# Designing a minibinder against an actinomycete peroxiredoxin

The binder covers a mixed surface on a thioredoxin-dependent peroxiredoxin from Actinomycetes, where arginines and small polar residues lie beside exposed hydrophobic side chains.

Target sequence: MLEIGSSAPDITLEDTEGKTVRLSGYQGQGPVLIYFMRSATCPVCNRHVQDLVRSELDGVRVLIAVPADRQEAARWKAKRRVPFTVLVGRPHDEVGLARKVFGSMQQSGSILIDAQGIVRHAHGATMPTAGYDKKGITAAVQALRTGV

Starting binder, 70 residues: SEEELERKVIDLYKELERRAKKSPIIAEDLKDVMEYFSGEVRNNPGLSRMKKLMVLYMLQMDYFIYIKSQ

Backbone model:
Amino acid sequence: MLEIGSSAPDITLEDTEGKTVRLSGYQGQGPVLIYFMRSATCPVCNRHVQDLVRSELDGVRVLIAVPADRQEAARWKAKRRVPFTVLVGRPHDEVGLARKVFGSMQQSGSILIDAQGIVRHAHGATMPTAGYDKKGITAAVQALRTGV
Amino acid sequence: SEEELERKVIDLYKELERRAKKSPIIAEDLKDVMEYFSGEVRNNPGLSRMKKLMVLYMLQMDYFIYIKSQ
Repeated sequence: MLEIGSSAPDITLEDTEGKTVRLSGYQGQGPVLIYFMRSATCPVCNRHVQDLVRSELDGVRVLIAVPADRQEAARWKAKRRVPFTVLVGRPHDEVGLARKVFGSMQQSGSILIDAQGIVRHAHGATMPTAGYDKKGITAAVQALRTGV
Repeated sequence: SEEELERKVIDLYKELERRAKKSPIIAEDLKDVMEYFSGEVRNNPGLSRMKKLMVLYMLQMDYFIYIKSQ
């Protein structure tokens, strides 16, 4: 996983509409949270995405990374009514989320990047239930809001 | 054995079906469960049947842990 306090890598990806998304393009626009799903069909991951929707993290841009091709990811986004930008191209690899257990268990997790492009939260887990560190996300967002 | 593991996977799926009758959350999740299991088989063609069943069982157990924590 990325180290807290390091500069986030400048990854260039596509969203589900084929639009180019560069992570450095968000610098100066506020913090960015990326949640990395194990898979689009994983029920635990889908419940985590819906919790992010309900959380309404003010001032934080939320992105979802789905390890699927663009058409599959687009169908998933529409079916689940996900309002966030959905990234394809497997950015999991770029942030150090590996495939475990015979290459079959894509790790899930999250990163929070502040407005200066610095990693403020980084989490990865092999088991889907452990892939959503809501307490860590909430604490990191709160720290940014108070300037600490 | 492979046969024992397959029985465990089937038994856990049957338990999910039973729980779905009383839980809208589980019932909604079951809509994707067949795609989830099918995807594990299709996306791992180089794995032995035993290893595929091990991964499926791990994912089923993780789901039950998740549900219990809710």

The binder's second helix runs past target residues R38, T41, C42, P43, R47 and R80. Its third helix covers the target's V101 to M105 stretch and M127 to T129.

All structures and binding effects here are computed, not measured. Each step makes one or two replacements in the template, the best design so far. Replaced residues always belong to the binder.

## 1. Y36E

Y36, in helix 2, hydrogen-bonds to target R38 and rests against T41, C42 and P43. The Y36E variant is predicted to bind far less avidly than the template. No reliable pose emerges, so any reason is tentative: in these surroundings, glutamate may not make up for the lost ring.

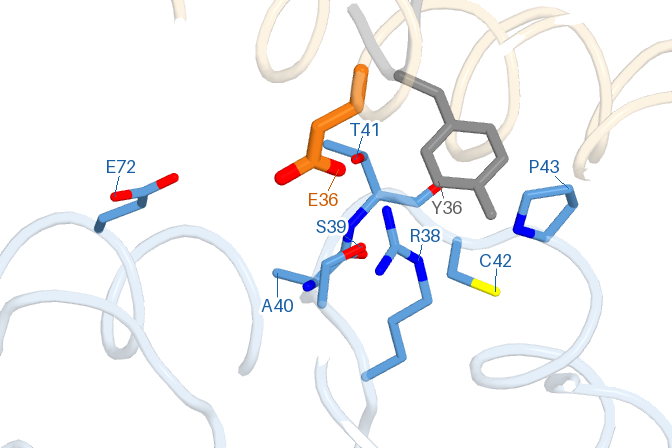
Y36E overlaid on the template's pose near R38 and T41 to P43, with the old side chain gray, the new one orange and target residues blue. Dashes in these pictures mark polar contacts in a single prediction; the discussion ignores those that don't recur across predictions.

## 2. K51Q

K51, in helix 3, lies against target F102. Taken alone, K51Q is expected to bind much less tightly. Glutamine still touches F102, so the contacts do not explain the drop, though the lost positive charge could matter.

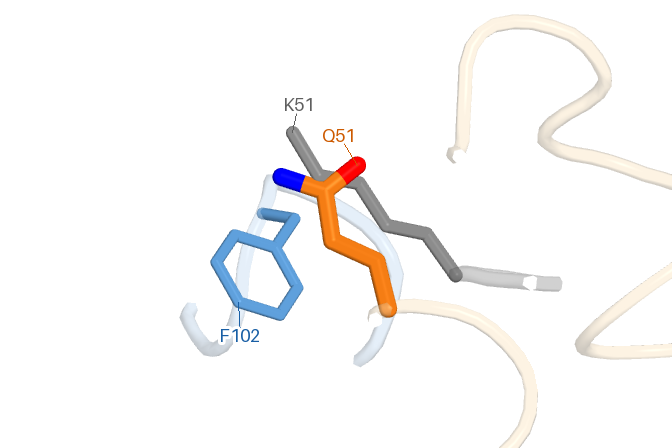
K51Q beside target F102.

## 3. L59F

L59, in helix 3, nestles against target R38 and M105. The L59F form is predicted to grip far less tightly, and its placement is uncertain. The larger ring may not fit among this template's side chains.

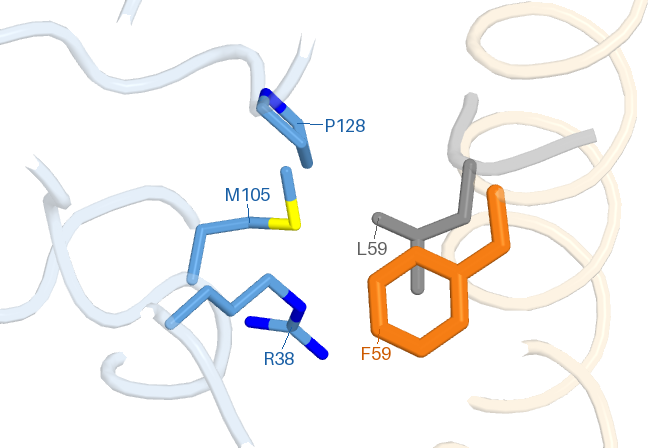
L59F overlaid on the template's pose near target R38, M105 and P128.

## 4. N44S and V55F

N44, in the loop between helices 2 and 3, hydrogen-bonds to target S104, which V55 in helix 3 also touches. For predicted binding, the pair is strongly detrimental. No dependable pose is found. Serine may be too short or phenylalanine too bulky, but their effects cannot be separated.

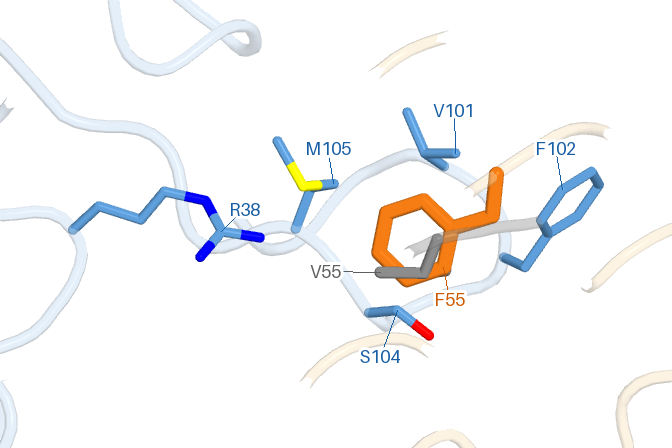
V55F near target F102, S104 and M105.

## 5. Y36Q and D62E

Y36 spans target R38 and T41 to P43. D62, in helix 3, sits against M127, P128 and T129, making several hydrogen bonds to T129. This variant is expected to bind far less avidly.

Q36 hydrogen-bonds to the T41 backbone and touches P43, while E62 only grazes T126 and M127. Binder N44, L47 and M58 also lose contacts. The missing T129 bonds are a plausible cause, although either replacement could contribute.

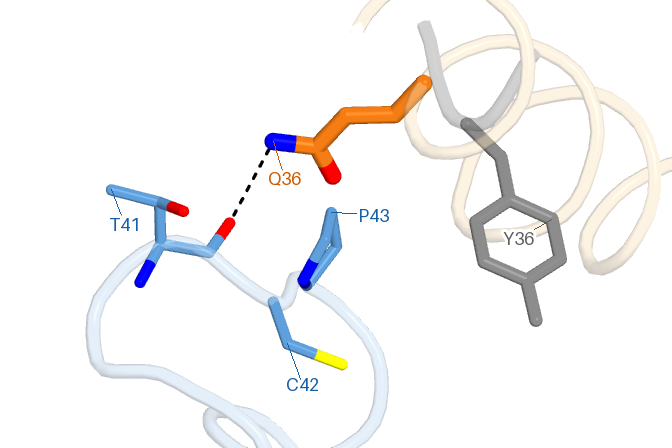
Y36Q near target T41, C42 and P43, with the old binder overlaid on the new pose.

## 6. E40D

E40, in helix 2, forms a salt bridge with target R38. By itself, E40D is predicted to bind much less tightly. The model cannot place it with confidence. Aspartate keeps the charge but is one carbon shorter, so it may reach neither R38 nor a substitute partner.

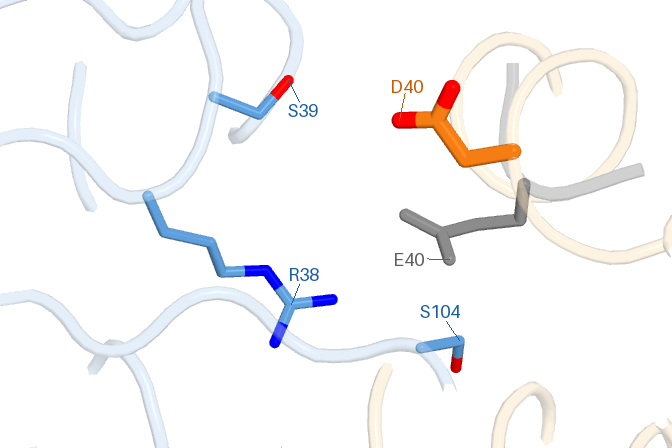
E40D near target R38, S39 and S104.

## 7. I25A

I25, in helix 2, hydrogen-bonds to target R47 through its backbone. The I25A form is expected to grip far less tightly and has no trustworthy pose. Alanine has the same backbone, so that bond does not explain the result. The larger side chain may help support the helix.

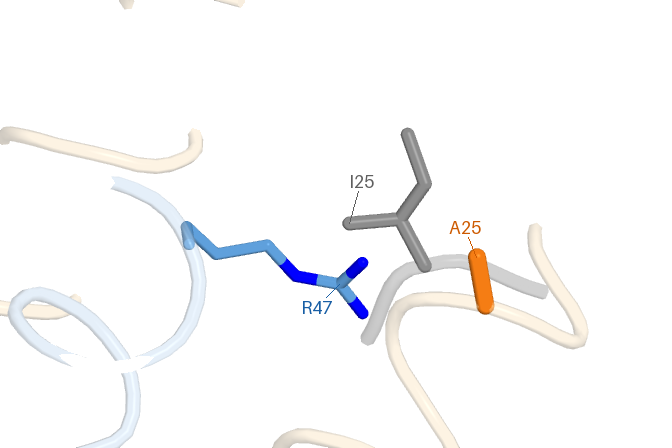
I25A overlaid on the template's pose beside target R47.

## 8. E35A

E35, in helix 2, only brushes target T41. For modelled binding, E35A is strongly detrimental. Alanine makes no lasting target contact, and binder L47, K51 and M54 all leave F102 while M58 meets it. This suggests a shifted pose, though the local contacts do not say why.

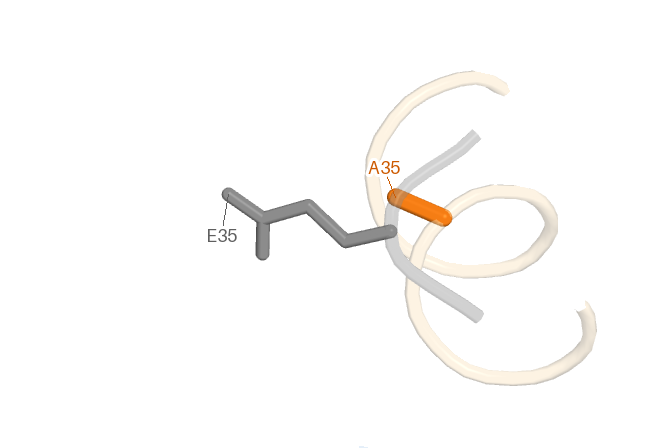
E35A with the old binder overlaid on the new pose and no target residue close enough to show.

## 9. Y36E and L59F

Y36 and L59 both contact target R38, with Y36 also covering T41 to P43 and L59 touching M105. The double variant is predicted to bind far less avidly. Its pose is unresolved. Each replacement was unfavorable alone, and neither appears to rescue the other.

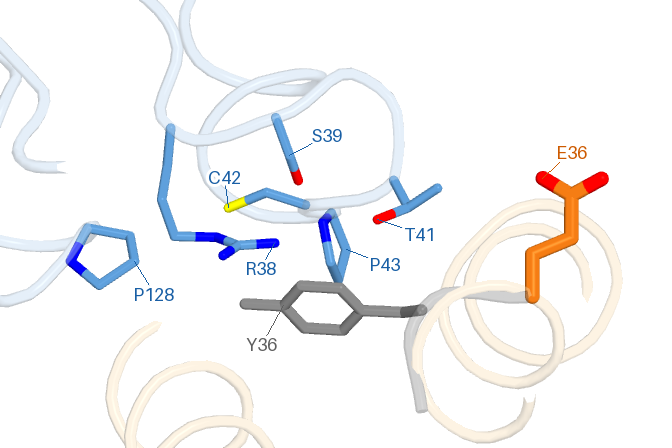
Y36E near target R38, S39 and T41 to P43.

## 10. D62F

D62 hydrogen-bonds to both the side chain and backbone of target T129. Taken alone, D62F is expected to bind much less tightly. No convincing pose results, probably because a bulky, nonpolar ring cannot reproduce those side-chain hydrogen bonds.

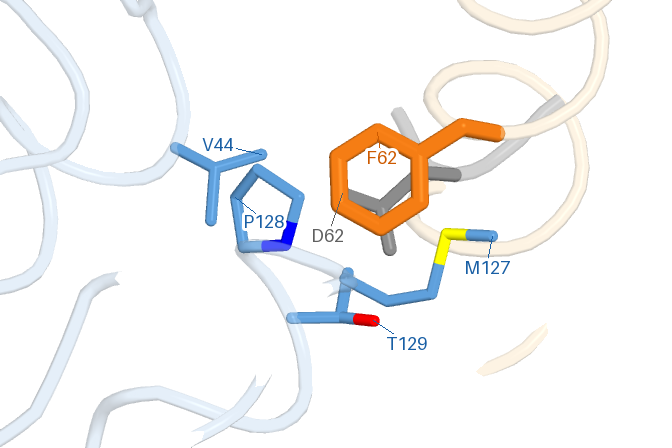
D62F near target V44 and M127 to T129.

## 11. Y36E and E40F

Y36 hydrogen-bonds to target R38 and covers T41 to P43, while E40, one turn along, supplies the salt bridge to R38. The doubly replaced form is predicted to grip more tightly, and it becomes the template.

E36 now forms the R38 salt bridge, hydrogen-bonds to S39 and touches T41 and C42. F40 settles against S104, and binder D32 gains contact with P43. The binder loses the N44 bond to S104, the L47 contact with F102 and the M58 contact with M127.

The acid and the ring have effectively traded places. Y36E may have been unfavorable earlier because it crowded two acids together while removing a ring. E40F is not tested alone, so the credit belongs to the pair.

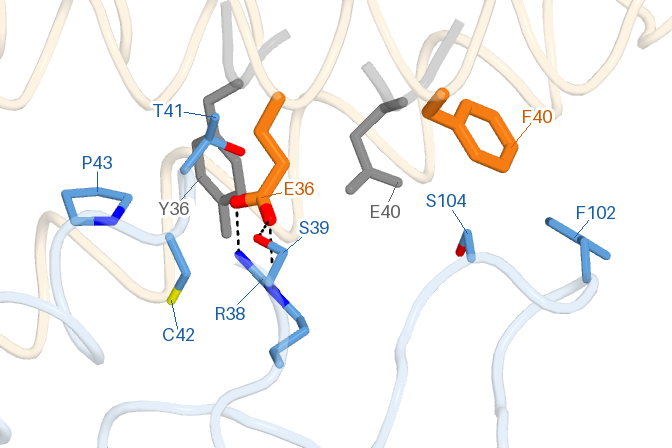
Y36E and E40F near target R38, S39, T41, C42 and S104.

## 12. E35S

In the new template, E35 has no consistent target contact. For predicted binding, E35S is about neutral, and the template is kept. Serine makes no consistent contact either. Both the residue and the template differ from step 8, so this need not mean that anything is tolerated here.

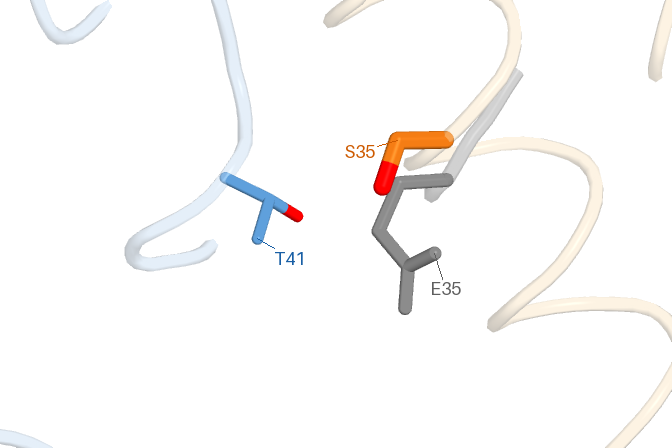
E35S near target T41.

## 13. D62I

D62 still lies against target M127 and P128 and hydrogen-bonds to T129. The D62I variant is expected to bind far less avidly, and no firm pose emerges. Isoleucine is smaller than phenylalanine but also nonpolar, which points to the lost hydrogen bonds more than to bulk alone.

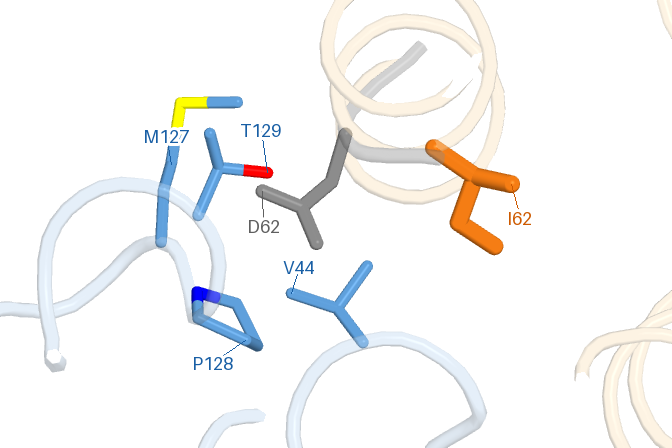
D62I overlaid on the template's pose near target V44 and M127 to T129.

## 14. N44I

N44 now only skims target F102. On its own, N44I is predicted to bind much less tightly. I44 makes glancing contact with F102 and S104. Binder E28, F40 and L59 gain contacts, but D32 loses P43 and its R80 salt bridge, and K51 leaves F102. A branched side chain may reshape the loop and shift the binder.

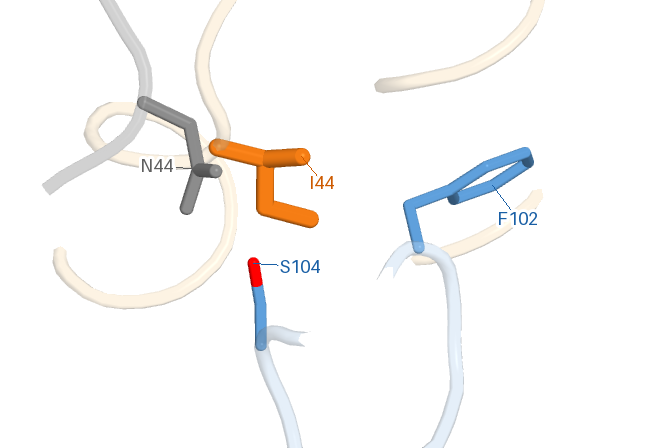
N44I near target F102 and S104, with the old binder overlaid on the new pose.

## 15. Y63F

Y63, in helix 3, rests on target P43. The Y63F form is expected to grip far less tightly. F63 leaves P43 and only grazes V44, while binder M58 loses M105. The tyrosine hydroxyl may help position the ring, although it shows no hydrogen bond to the target.

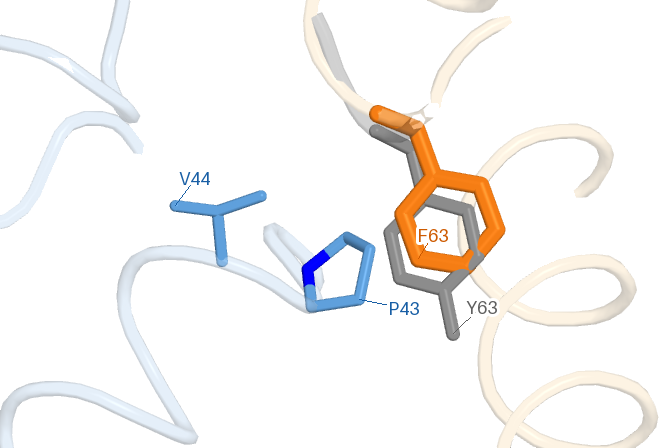
Y63F near target P43 and V44.

## 16. L5I

L5, in helix 1, makes no sustained contact with the target. For computed binding, L5I is beneficial, and it is carried into the template. I5 also stays off the target, but binder F40 gains contact with M105. The effect is presumably indirect, perhaps through packing between the binder's helices.

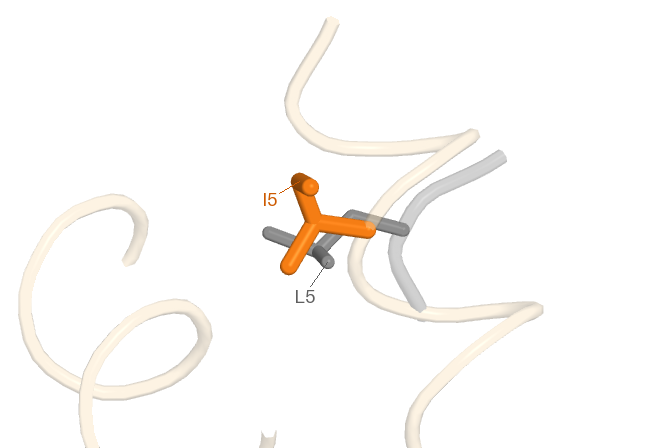
L5I, with no target residue close enough to show.

## 17. L59F

In this template, L59 touches only target M105. The L59F variant is predicted to bind more avidly, and it becomes the template. F59 reaches both R38 and M105, and binder M58 regains M127.

The same replacement was strongly unfavorable in steps 3 and 9. Step 9 already included E36, so F40, I5 or both may create the setting that the ring needs.

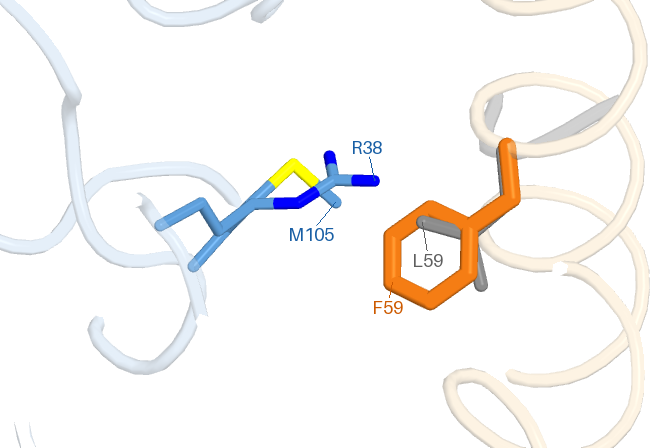
L59F against target R38 and M105.

## What this target wants

The best design carries L5I, Y36E, E40F and L59F. It is predicted to bind far better than the starting design, with a confidently modelled interface.

Final binder: SEEEIERKVIDLYKELERRAKKSPIIAEDLKDVMEEFSGFVRNNPGLSRMKKLMVLYMFQMDYFIYIKSQ

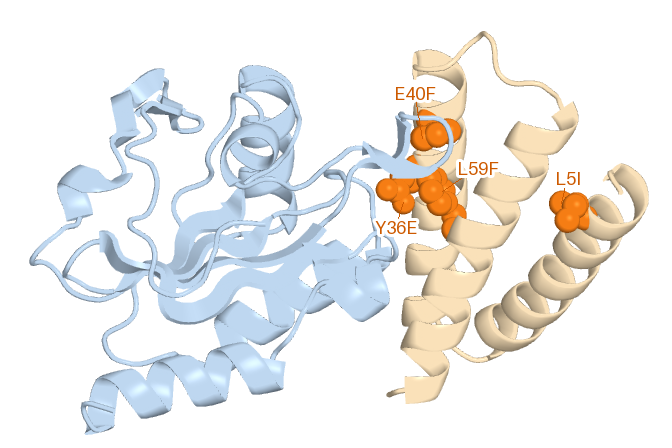
The final complex, with the target pale blue, the binder pale orange and side chains that differ from the start as orange spheres.

The predictions favor acids facing the target's arginines: binder E36 at R38, D29 at R47 and D32 at R80. They favor aspartate at 62, whose short polar side chain suits T129.

Packing carries the rest of the modelled interface. Binder L47, K51, M54 and V55 gather around target F102, M58 covers V101, M105 and M127, and F59 meets R38 and M105. F40 rests on S104, to which N44 again hydrogen-bonds. Y63 lies on P43, and Y66 spans V44, R47 and T129. Several of these positions are never varied, so their roles are inferred from contacts alone.

The predictions argue against nonpolar residues at 62, isoleucine at 44, glutamine at 51, alanine at 25 or 35, aspartate at 40 and phenylalanine at 63, each in the template tested. They also favor treating positions 36, 40 and 59 as a group: among the variants tried, E36 helps only alongside F40, and F59 only once that pair and I5 are in place.